The target offered a small, mixed surface. One helix presented Y12 and L13 among small residues, then ran into a loop carrying K15 and R17. A second helix brought R34, E35 and V36 close to P38 and R39, and a flexible tail ended in two glycines. A binder therefore had to cover greasy patches, satisfy exposed backbone, and handle positive and negative charges lying close together.

The target was molybdopterin converting factor subunit 1 from an archaeon, a small protein with a ubiquitin-like fold. The binder was an antibody Fv, with a heavy and a light chain. Structures and outcomes alike were computed, not measured, including every verdict on whether a mutation raised, lowered or preserved binding. Residues are numbered sequentially along each chain as shown.

Target sequence: MIRIRLMGVFAYLAKARELNVRIEDKKTVDEILREVIPRYDEFKEKIIFINGQPARGDAEVTDGDEIKVMPVLSGG

Starting binder, the first reference: VH: EVKLQESGPSLVKPSQTLSLTCSVTGDSSTEKHWSWIRQFPGNRLEYMGFVYYRVYSSYNPSLKSRISITRDTSKNQYYLDLNSVTTEDTAVYYCANGNGIYWGQGTTVTVSS VL: DIELTQSPATLSVTPGNSVSISCRASQSVIQELGIYLFFWYQQKSHESPRLLIKYANTLLSGIPSRFSGSGSGTDFTLSINSVETEDLAVYFCQQITRLNDTFGGGTKLEIK

Predicted starting complex, target first:
Amino acid sequence: MIRIRLMGVFAYLAKARELNVRIEDKKTVDEILREVIPRYDEFKEKIIFINGQPARGDAEVTDGDEIKVMPVLSGG
Amino acid sequence: EVKLQESGPSLVKPSQTLSLTCSVTGDSSTEKHWSWIRQFPGNRLEYMGFVYYRVYSSYNPSLKSRISITRDTSKNQYYLDLNSVTTEDTAVYYCANGNGIYWGQGTTVTVSS
Amino acid sequence: DIELTQSPATLSVTPGNSVSISCRASQSVIQELGIYLFFWYQQKSHESPRLLIKYANTLLSGIPSRFSGSGSGTDFTLSINSVETEDLAVYFCQQITRLNDTFGGGTKLEIK
């Protein structure tokens, strides 16, 4: 199980502040988040943490990881 | 290109369960957020809820005790079940993606004795 | 829930003139990170709704440039510059909260 904490507008789009997701194989953070956050790709920039550490969207996650994510201000 | 088509009964008796199917064709690999919206006589729109690709669903709080939105990945179909209907559930029912871009044609459901 | 009140309920206009449709929210529409989760739809007779504008002011591809959106907080406006006869429709606003999505009651645009 991977625990995902949603911040900002992502919590509104998903109607949840936290999701628990089972993964069966290795996935990147972006792959998982795209699967669980509606309209994820409409926000070009995101701030992502894996287990409290800053991460890029191409970082791989494994079972037991905790992800925190929020979109970055775009002005648009 | 994604195409959506609603199907199901046009007449349902009070206290029964309304069950509708949304059939999805075209490139569905990018469409993960499937929702149901209904339009009452007089044009008022109500968002009913969604199911998101194999992970979870979320429902309008006013319907939460009566509604279920599910999917069958093998058939590329999404379902609406609304329990214990009354005449106030008479509406046109649309399936749509969560982004509002793709809508079915709508199916009229009348709840009457 | 946030209630959306549209005004006017009906609007009649001569082609070539411009119109504005107002949508007022009972509470501030969420604005985090510079984004309003606020949308405008067009519904022609016997058709399903069509998304015109996302995030209050972003025009979707394929929608004529005579449509535009503006507003903030509780007050949002859809503007149609130089109305054309094919613009005959009912127009709806929509907002998204953590609990629910809600729509305005609609504004019917009639063409003289």
């Amino acid at each position: 199980m991977i625990r995902i904490r949603l911040m900002g507008v992502f919590a509104y789009l998903a109607k949840a502040r936290e999701l628990n997701v089972r993964i069966e194989d290795k996935k990147t953070v972006d792959e998982i988040l795209r699967e669980v956050i509606p309209r994820y790709d409409e926000f070009k920039e995101k701030i992502i943490f894996i287990n409290g550490q800053p991460a890029r969207g191409d970082a791989e996650v494994t079972d037991g990881d905790e992800i925190k994510v929020m979109p970055v201000l775009s002005g648009g | 290109e994604v195409k959506l088509q609603e199907s199901g009964p046009s007449l349902v008796k009070p206290s029964q369960t309304l069950s509708l199917t949304c059939s999805v064709t075209g490139d569905s690999s990018t469409e993960k957020h499937w929702s149901w919206i209904r339009q009452f006589p007089g044009n008022r729109l109500e968002y009913m809820g969604f199911v998101y690709y194999r992970v979870y669903s979320s429902y309008n709080p006013s319907l939460k005790s009566r509604i279920s939105i599910t999917r069958d990945t093998s058939k590329n179909q999404y379902y609406l079940d609304l329990n214990s209907v009354t005449t106030e559930d008479t509406a046109v029912y649309y399936c749509a993606n969560g982004n509002g871009i793709y809508w079915g044609q709508g199916t009229t459901v009348t709840v009457s004795s | 829930d946030i209630e959306l009140t549209q005004s006017p309920a009906t609007l009649s206009v001569t082609p070539g003139n411009s119109v504005s449709i107002s949508c007022r929210a009972s509470q501030s529409v969420i604005q985090e990170l510079g984004i309003y989760l606020f949308f405008w739809y067009q519904q022609k007779s016997h058709e399903s709704p069509r998304l015109l504008i996302k995030y209050a002011n972003t025009l979707l591809s394929g929608i004529p440039s005579r449509f535009s959106g503006s507003g903030s907080g509780t007050d949002f406006t859809l503007s149609i510059n130089s109305v054309e006869t094919e613009d005959l429709a009912v127009y709806f606003c929509q907002q998204i909260t953590r609990l629910n999505d809600t729509f305005g009651g609609g504004t019917k645009l009639e063409i003289k």

## Light L37->G

Applied to the reference, light L37->G was predicted to disfavor binding. L37 sat in CDR-L1. Neither the reference nor the variant settled into a trustworthy modelled pose, so no contacts could be compared. One plausible reason is that glycine removed a greasy side chain that could have helped cover a partly greasy site. The reference stayed as it was.

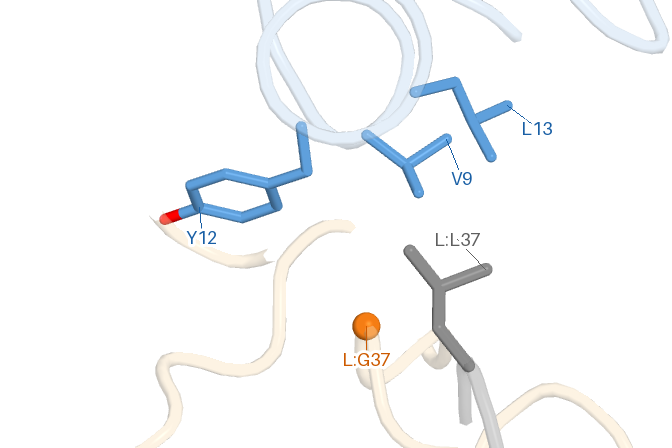
Close-up of light L37->G near target V9, Y12 and L13, with the old side chain gray, the new one orange and the target's residues blue. Throughout, dashed lines are the polar contacts of just the one model drawn; the discussion ignores those that don't recur across predictions.

## Light L33->N/R98->E

Taken together, these mutations may well have made a binder that holds the target more tightly than the reference, by prediction. The starting pose had been unreliable, so the old contacts of L33 (CDR-L1) and R98 (CDR-L3) were unknown. In the new model, N33 hydrogen-bonded to the backbone of target P71 and lay against V72 and L73. E98 touched Y12 and formed a salt bridge with R17. Replacing a positive charge with a negative one near R17 probably helped, though the two mutations were not separated. This design became the reference.

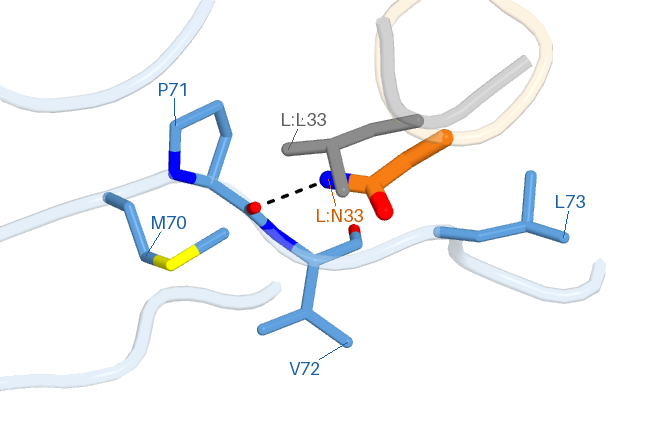
Close-up of light L33->N with target M70, P71, V72 and L73.

## Heavy N99->A

Variant heavy N99->A behaved, in the modelling, as a compromised binder. In the reference, the backbone of N99, in CDR-H3, hydrogen-bonded to target R39. With alanine, the model no longer gave a reliable pose. Alanine has the same backbone, so losing that bond does not by itself explain the result; the loss of a polar side chain may have mattered. The mutation was dropped.

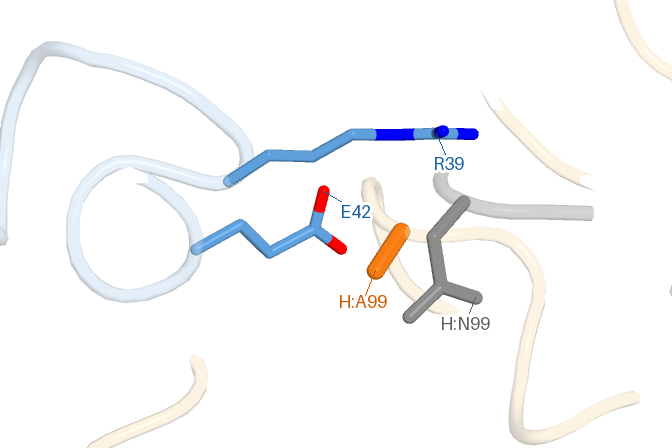
Close-up of heavy N99->A with target R39 and E42.

## Heavy Y56->H, light Y55->A/I96->G

Were the binder to take on these three mutations, the expected result would be a large loss of binding. Heavy Y56, in CDR-H2, had covered target A14 and L19 and hydrogen-bonded to the backbone of V36. Light Y55, in CDR-L2, had hydrogen-bonded to R39 and E42 while resting on E42 and F43. Light I96, in CDR-L3, had touched Y12. None of the replacements had a dependable modelled contact. All three side chains became smaller, which probably cost buried surface, but the damage could not be assigned to any one of them. The reference was kept.

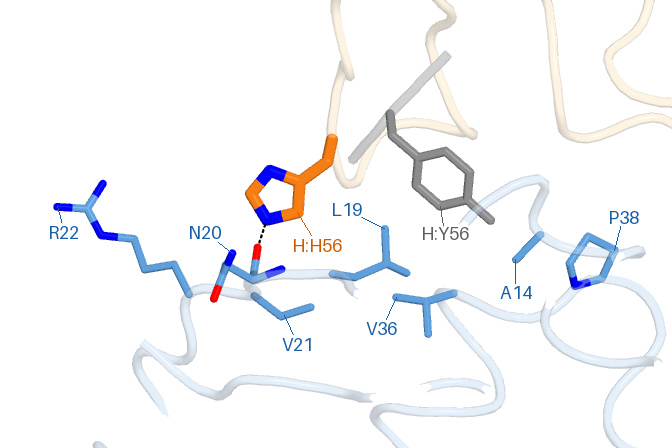
Close-up of heavy Y56->H with target A14, L19, N20, V21, R22, V36 and P38.

## Heavy Y53->R

Heavy Y53->R in the binder: likely a much poorer binder than the reference. Y53, in CDR-H2, had made no lasting contact with the target, so no lost interaction accounts for the drop. The variant's pose was too uncertain to show what R53 did. A reasonable inference is that another positive charge suited this arginine- and lysine-rich surface badly. The reference was unchanged.

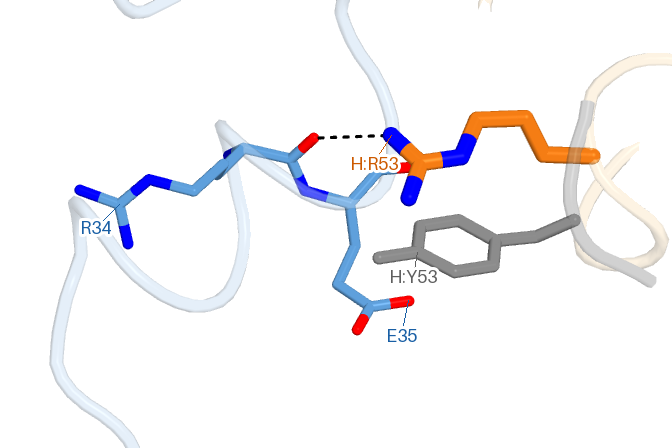
Close-up of heavy Y53->R with target R34 and E35.

## Heavy E31->S/N99->S, light I30->F

Applied to the reference, this trio was predicted to favor binding. Heavy E31, in CDR-H1, had no steady contact before or after its change to serine. S99 kept the backbone hydrogen bond to target R39 and also lay against that residue. Light I30, in CDR-L1, had touched only Y12, whereas F30 also reached G8 and V9. The larger aromatic ring probably covered more of the greasy patch. The whole pose shifted, however, and heavy Y47, F50, Y52 and Y56 exchanged contacts, so the gain belonged to the set. This design became the reference.

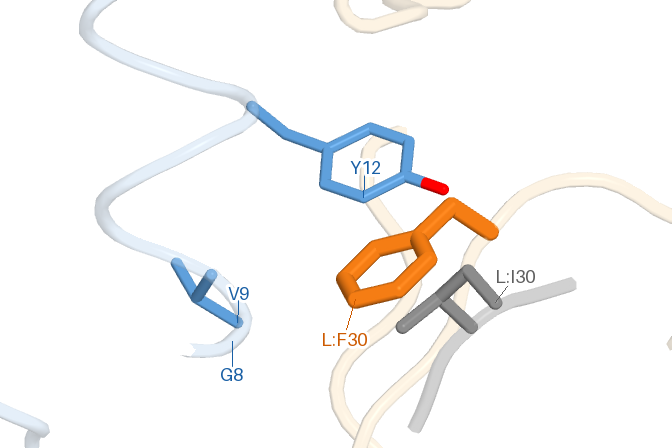
Close-up of light I30->F with target G8, V9 and Y12.

## Heavy K32->R/H33->P

Taken together, these CDR-H1 mutations may well have made a binder that holds the target less tightly than the reference, by prediction. K32 had rested on target E35, while R32 came close to the like-charged R34. H33 had hydrogen-bonded to the backbone of R34 and touched I37 and P38. P33 touched E35, V36 and P38 but made no such bond. Proline's side chain cannot hydrogen-bond, a likely part of the cost, though the pair left the shares unclear. Neither mutation was carried forward.

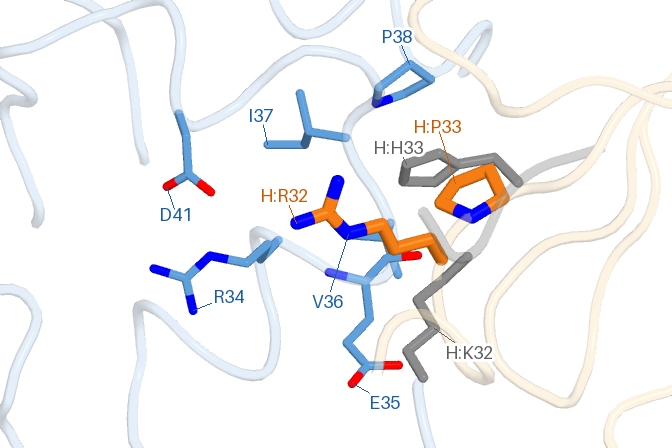
Close-up of heavy K32->R/H33->P with target R34, E35, V36, I37, P38 and D41.

## Heavy H33->P, light I96->T

Variant heavy H33->P with light I96->T behaved, in the modelling, as a badly compromised binder. H33 had the same role as before: a hydrogen bond to the backbone of target R34 and contact with I37 and P38. Light I96 only grazed Y12, L13 and K15. The variant gave no pose firm enough to read. Proline again removed a polar side chain, while threonine was smaller and less greasy than isoleucine; either could have contributed. The reference remained.

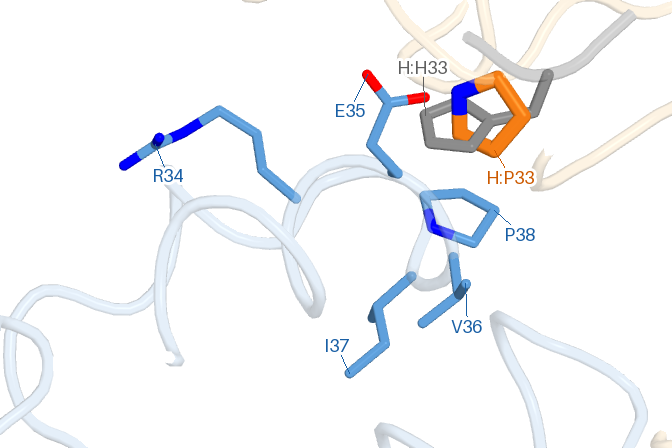
Close-up of heavy H33->P with target R34, E35, V36, I37 and P38.

## Heavy Y52->V, light L99->E

Were the binder to take on this pair, the expected result would be an improvement in binding. Heavy Y52, in CDR-H2, had hydrogen-bonded to the backbone of target A14 and touched A14, L19 and V36. V52 kept only V36, but heavy Y56 now hydrogen-bonded to the A14 backbone. In CDR-L3, light L99 had skimmed K15, and so did E99. Placing a negative charge near that lysine may have helped, but the pair was never split. This design became the reference.

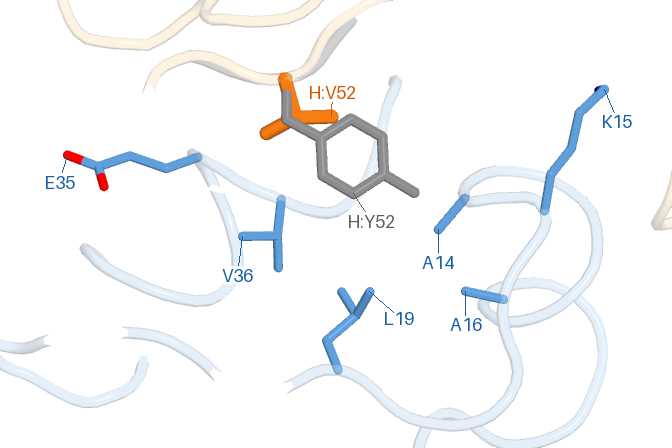
Close-up of heavy Y52->V with target A14, K15, A16, L19, E35 and V36.

## Heavy Y53->S, light T58->Q/T97->S

These three mutations in the binder: likely a better binder than the reference. Heavy Y53 had no steady contact, and S53 merely grazed target E35. Light T58, in CDR-L2, made none before or after becoming glutamine. In CDR-L3, the backbone of light residue 97 kept its hydrogen bond to K15. Elsewhere, heavy H33 lost its hydrogen bond to the E35 backbone and its contact with I37, and heavy Y47 left K15. The visible contacts therefore do not explain the predicted gain. This design became the reference.

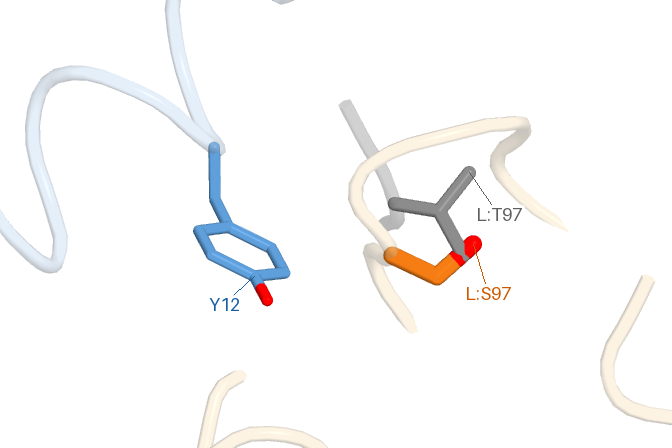
Close-up of light T97->S with target Y12.

## Heavy H33->F, light F30->M

Applied to the reference, this pair was predicted to disfavor binding. Heavy residue 33 touched target P38 both as histidine and as phenylalanine. Light residue 30 met G8, V9 and Y12 both as phenylalanine and as methionine, and light L37 even gained contact with V9. The contacts offer no clear explanation, though each mutation replaced an aromatic or polar feature that the model may have valued. The reference held.

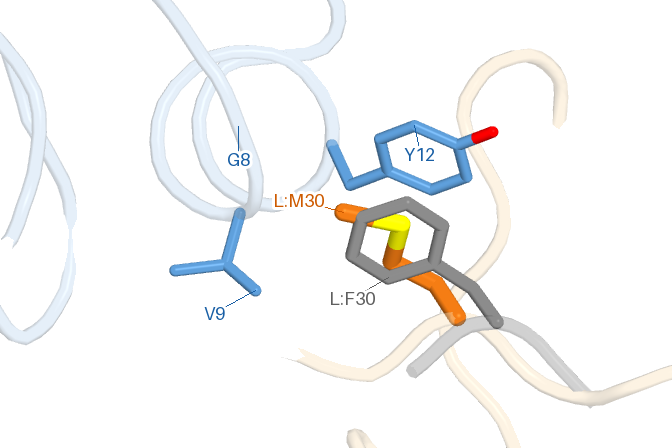
Close-up of light F30->M with target G8, V9 and Y12.

## Light E98->Y

Taken alone, the light E98->Y variant may well bind the target more tightly than the reference, by prediction. E98 had touched target Y12 and formed a salt bridge with R17. Y98 gave up that salt bridge but covered A11, Y12, K15, A16 and R17, and it hydrogen-bonded to the backbone of R17. A broad aromatic side chain with a polar group probably suited this mixed patch better than charge alone. As the only mutation, it could be credited with the change. This design became the reference.

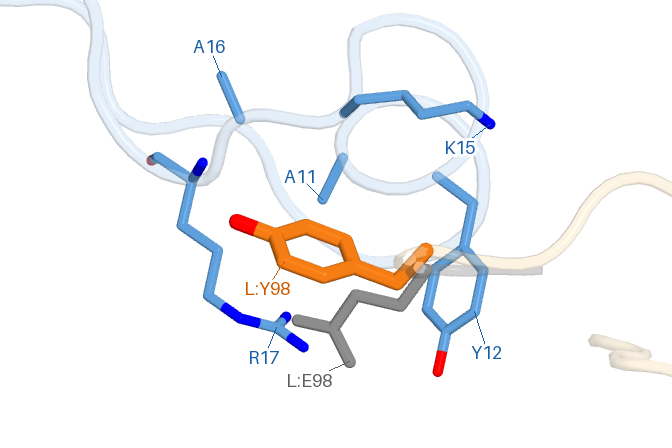
Close-up of light E98->Y with target A11, Y12, K15, A16 and R17.

## Light I35->T

Variant light I35->T behaved, in the modelling, as a binder equivalent to the reference. I35, in CDR-L1, had rested on target L73 and G75, while T35 kept only L73. The backbone of heavy G98 gained a hydrogen bond to R39, which may have offset the smaller contact. With no predicted advantage, the mutation was not carried forward.

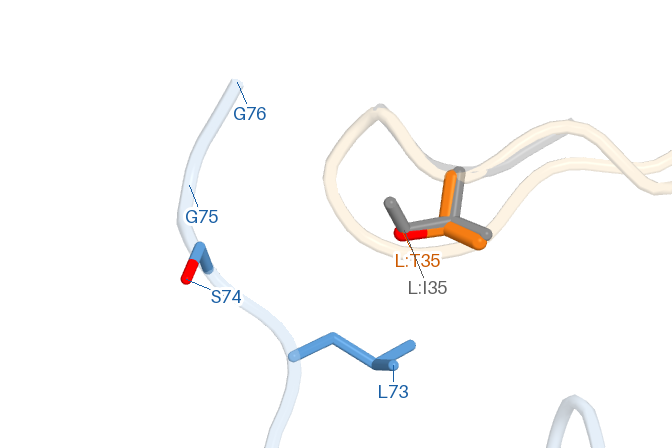
Close-up of light I35->T with target L73, S74, G75 and G76.

## Heavy S99->E, light F30->L/I35->Y

Were the binder to take on these three mutations, the expected result would be a large loss of binding. Heavy E99 kept the backbone hydrogen bond to target R39 and touched it, but came close to the like-charged E42. Light L30 kept Y12 and lost G8 and V9. Light Y35 kept L73 and lost G75. Light E32 and L37 gained small contacts with G8 and V9. Repulsion between E99 and E42 probably contributed, although the trio did not isolate it. The reference stood.

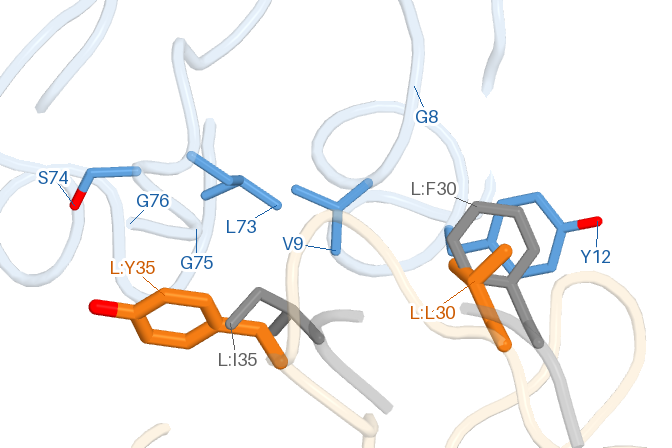
Close-up of light F30->L/I35->Y with target G8, V9, Y12, L73, S74, G75 and G76.

## Heavy H33->Q/Y56->G

Heavy H33->Q/Y56->G in the binder: likely a much poorer binder than the reference. H33 had hydrogen-bonded to the backbone of target E35 and touched P38. Y56 had covered A14, L19 and V36 and hydrogen-bonded to the V36 backbone. The variant's pose could not be trusted. Glycine has no side chain to replace what Y56 supplied, a likely source of harm, but the contribution of Q33 remained unknown. The reference was retained.

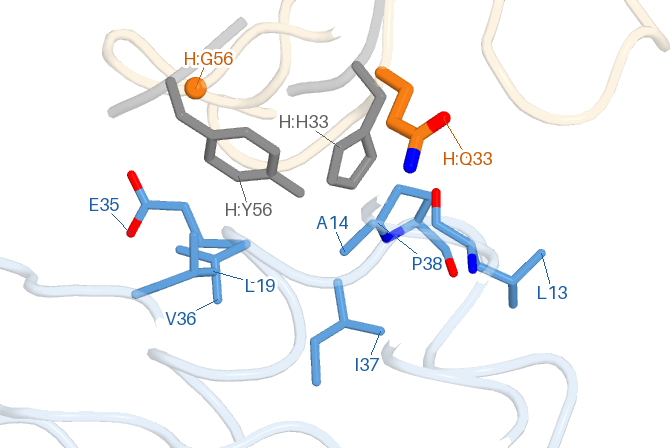
Close-up of heavy H33->Q/Y56->G, with the variant laid onto the earlier design's pose, and target L13, A14, L19, E35, V36, I37 and P38.

## Heavy F50->M, light F30->L/Y55->R

Applied to the reference, this trio was predicted to disfavor binding strongly. Heavy F50, in CDR-H2, had covered target A14 and K15. Light F30 had covered G8, V9 and Y12. Light Y55 had hydrogen-bonded to E42 and rested on F43. No reliable pose remained to show what the replacements did. All three mutations removed an aromatic ring, which probably weakened the greasy contacts, but their effects could not be separated. The reference did not change.

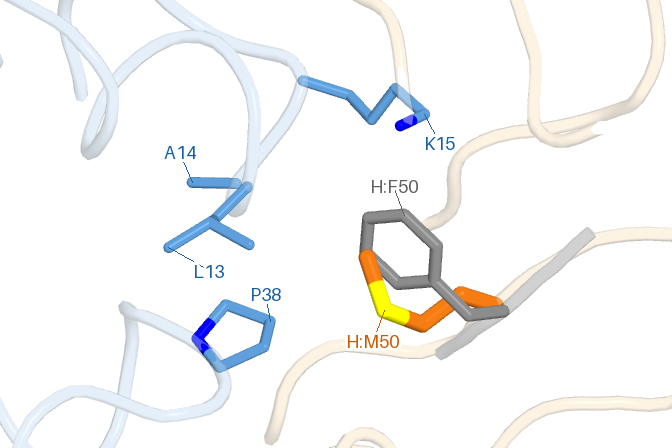
Close-up of heavy F50->M with target L13, A14, K15 and P38.

## Heavy S99->R, light N33->G

Taken together, these mutations may well have made a binder that holds the target as tightly as the reference, by prediction. Heavy R99 kept the backbone hydrogen bond to target R39 and added a salt bridge with D41. Light N33 had hydrogen-bonded to the backbone of L73 and touched that residue; G33 instead made a backbone-to-backbone hydrogen bond with G75. Light E32 gained G8, while L37 lost L13. The new salt bridge may have balanced the lost side-chain contacts. The reference was kept.

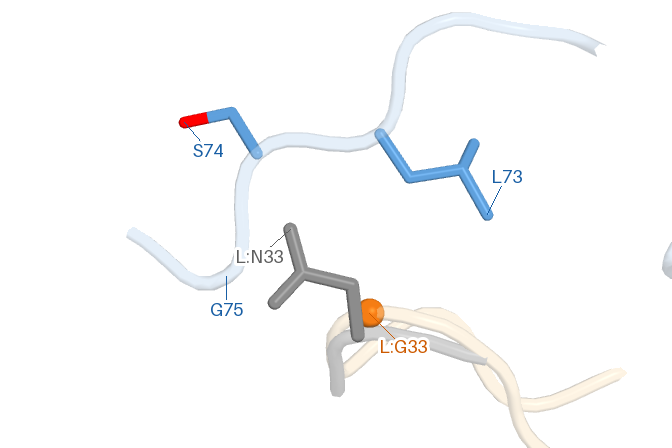
Close-up of light N33->G with target L73, S74 and G75.

## The final design and its lessons

The light E98->Y design was never displaced and was the overall best. It was predicted to be far better than the start, with a confident modelled interface.

Final binder: VH: EVKLQESGPSLVKPSQTLSLTCSVTGDSSTSKHWSWIRQFPGNRLEYMGFVVSRVYSSYNPSLKSRISITRDTSKNQYYLDLNSVTTEDTAVYYCANGSGIYWGQGTTVTVSS VL: DIELTQSPATLSVTPGNSVSISCRASQSVFQENGIYLFFWYQQKSHESPRLLIKYANQLLSGIPSRFSGSGSGTDFTLSINSVETEDLAVYFCQQISYENDTFGGGTKLEIK

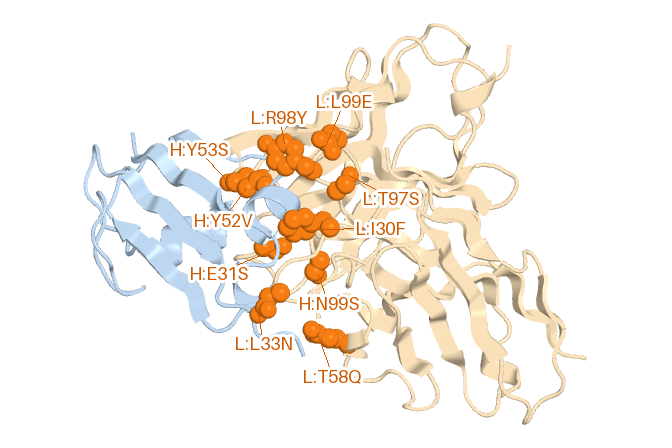
The whole final complex, with the target pale blue, the binder pale orange, and the side chains that differ from the start shown as orange spheres.

The clearest lesson came from light 98, where the predictions favored tyrosine over glutamate in a single-mutation comparison. Facing Y12, K15 and R17, this position wanted a broad aromatic side chain that could also hydrogen-bond.

Other aromatic positions carried more doubt, because their mutations were tested in groups. The predictions favored keeping heavy Y56 over A14, L19 and V36, heavy F50 over A14 and K15, and light Y55 beside E42 and F43. At light 30, phenylalanine arrived in a favored set, while every set that replaced it with leucine or methionine fared worse. Light I96 also seemed worth keeping greasy, since both sets that changed it to glycine or threonine fell far behind.

Heavy H33 was best left as histidine: sets containing proline, phenylalanine or glutamine there were all disfavored. Heavy 99 met R39 through its backbone. Serine served well there and arginine was tolerated in a pair, but alanine alone was disfavored, and glutamate belonged to a failing set that brought it near E42.

Light 33 and 35, facing the target's tail, looked more forgiving. Glycine at 33 held level as part of a pair, and threonine at 35 held level alone, although a set containing tyrosine at 35 did poorly.

The predictions advised against adding positive charge at heavy 53, placing like charges together, or trimming the side chains that cover the greasy patches. Whether any of these designs truly binds remains unknown.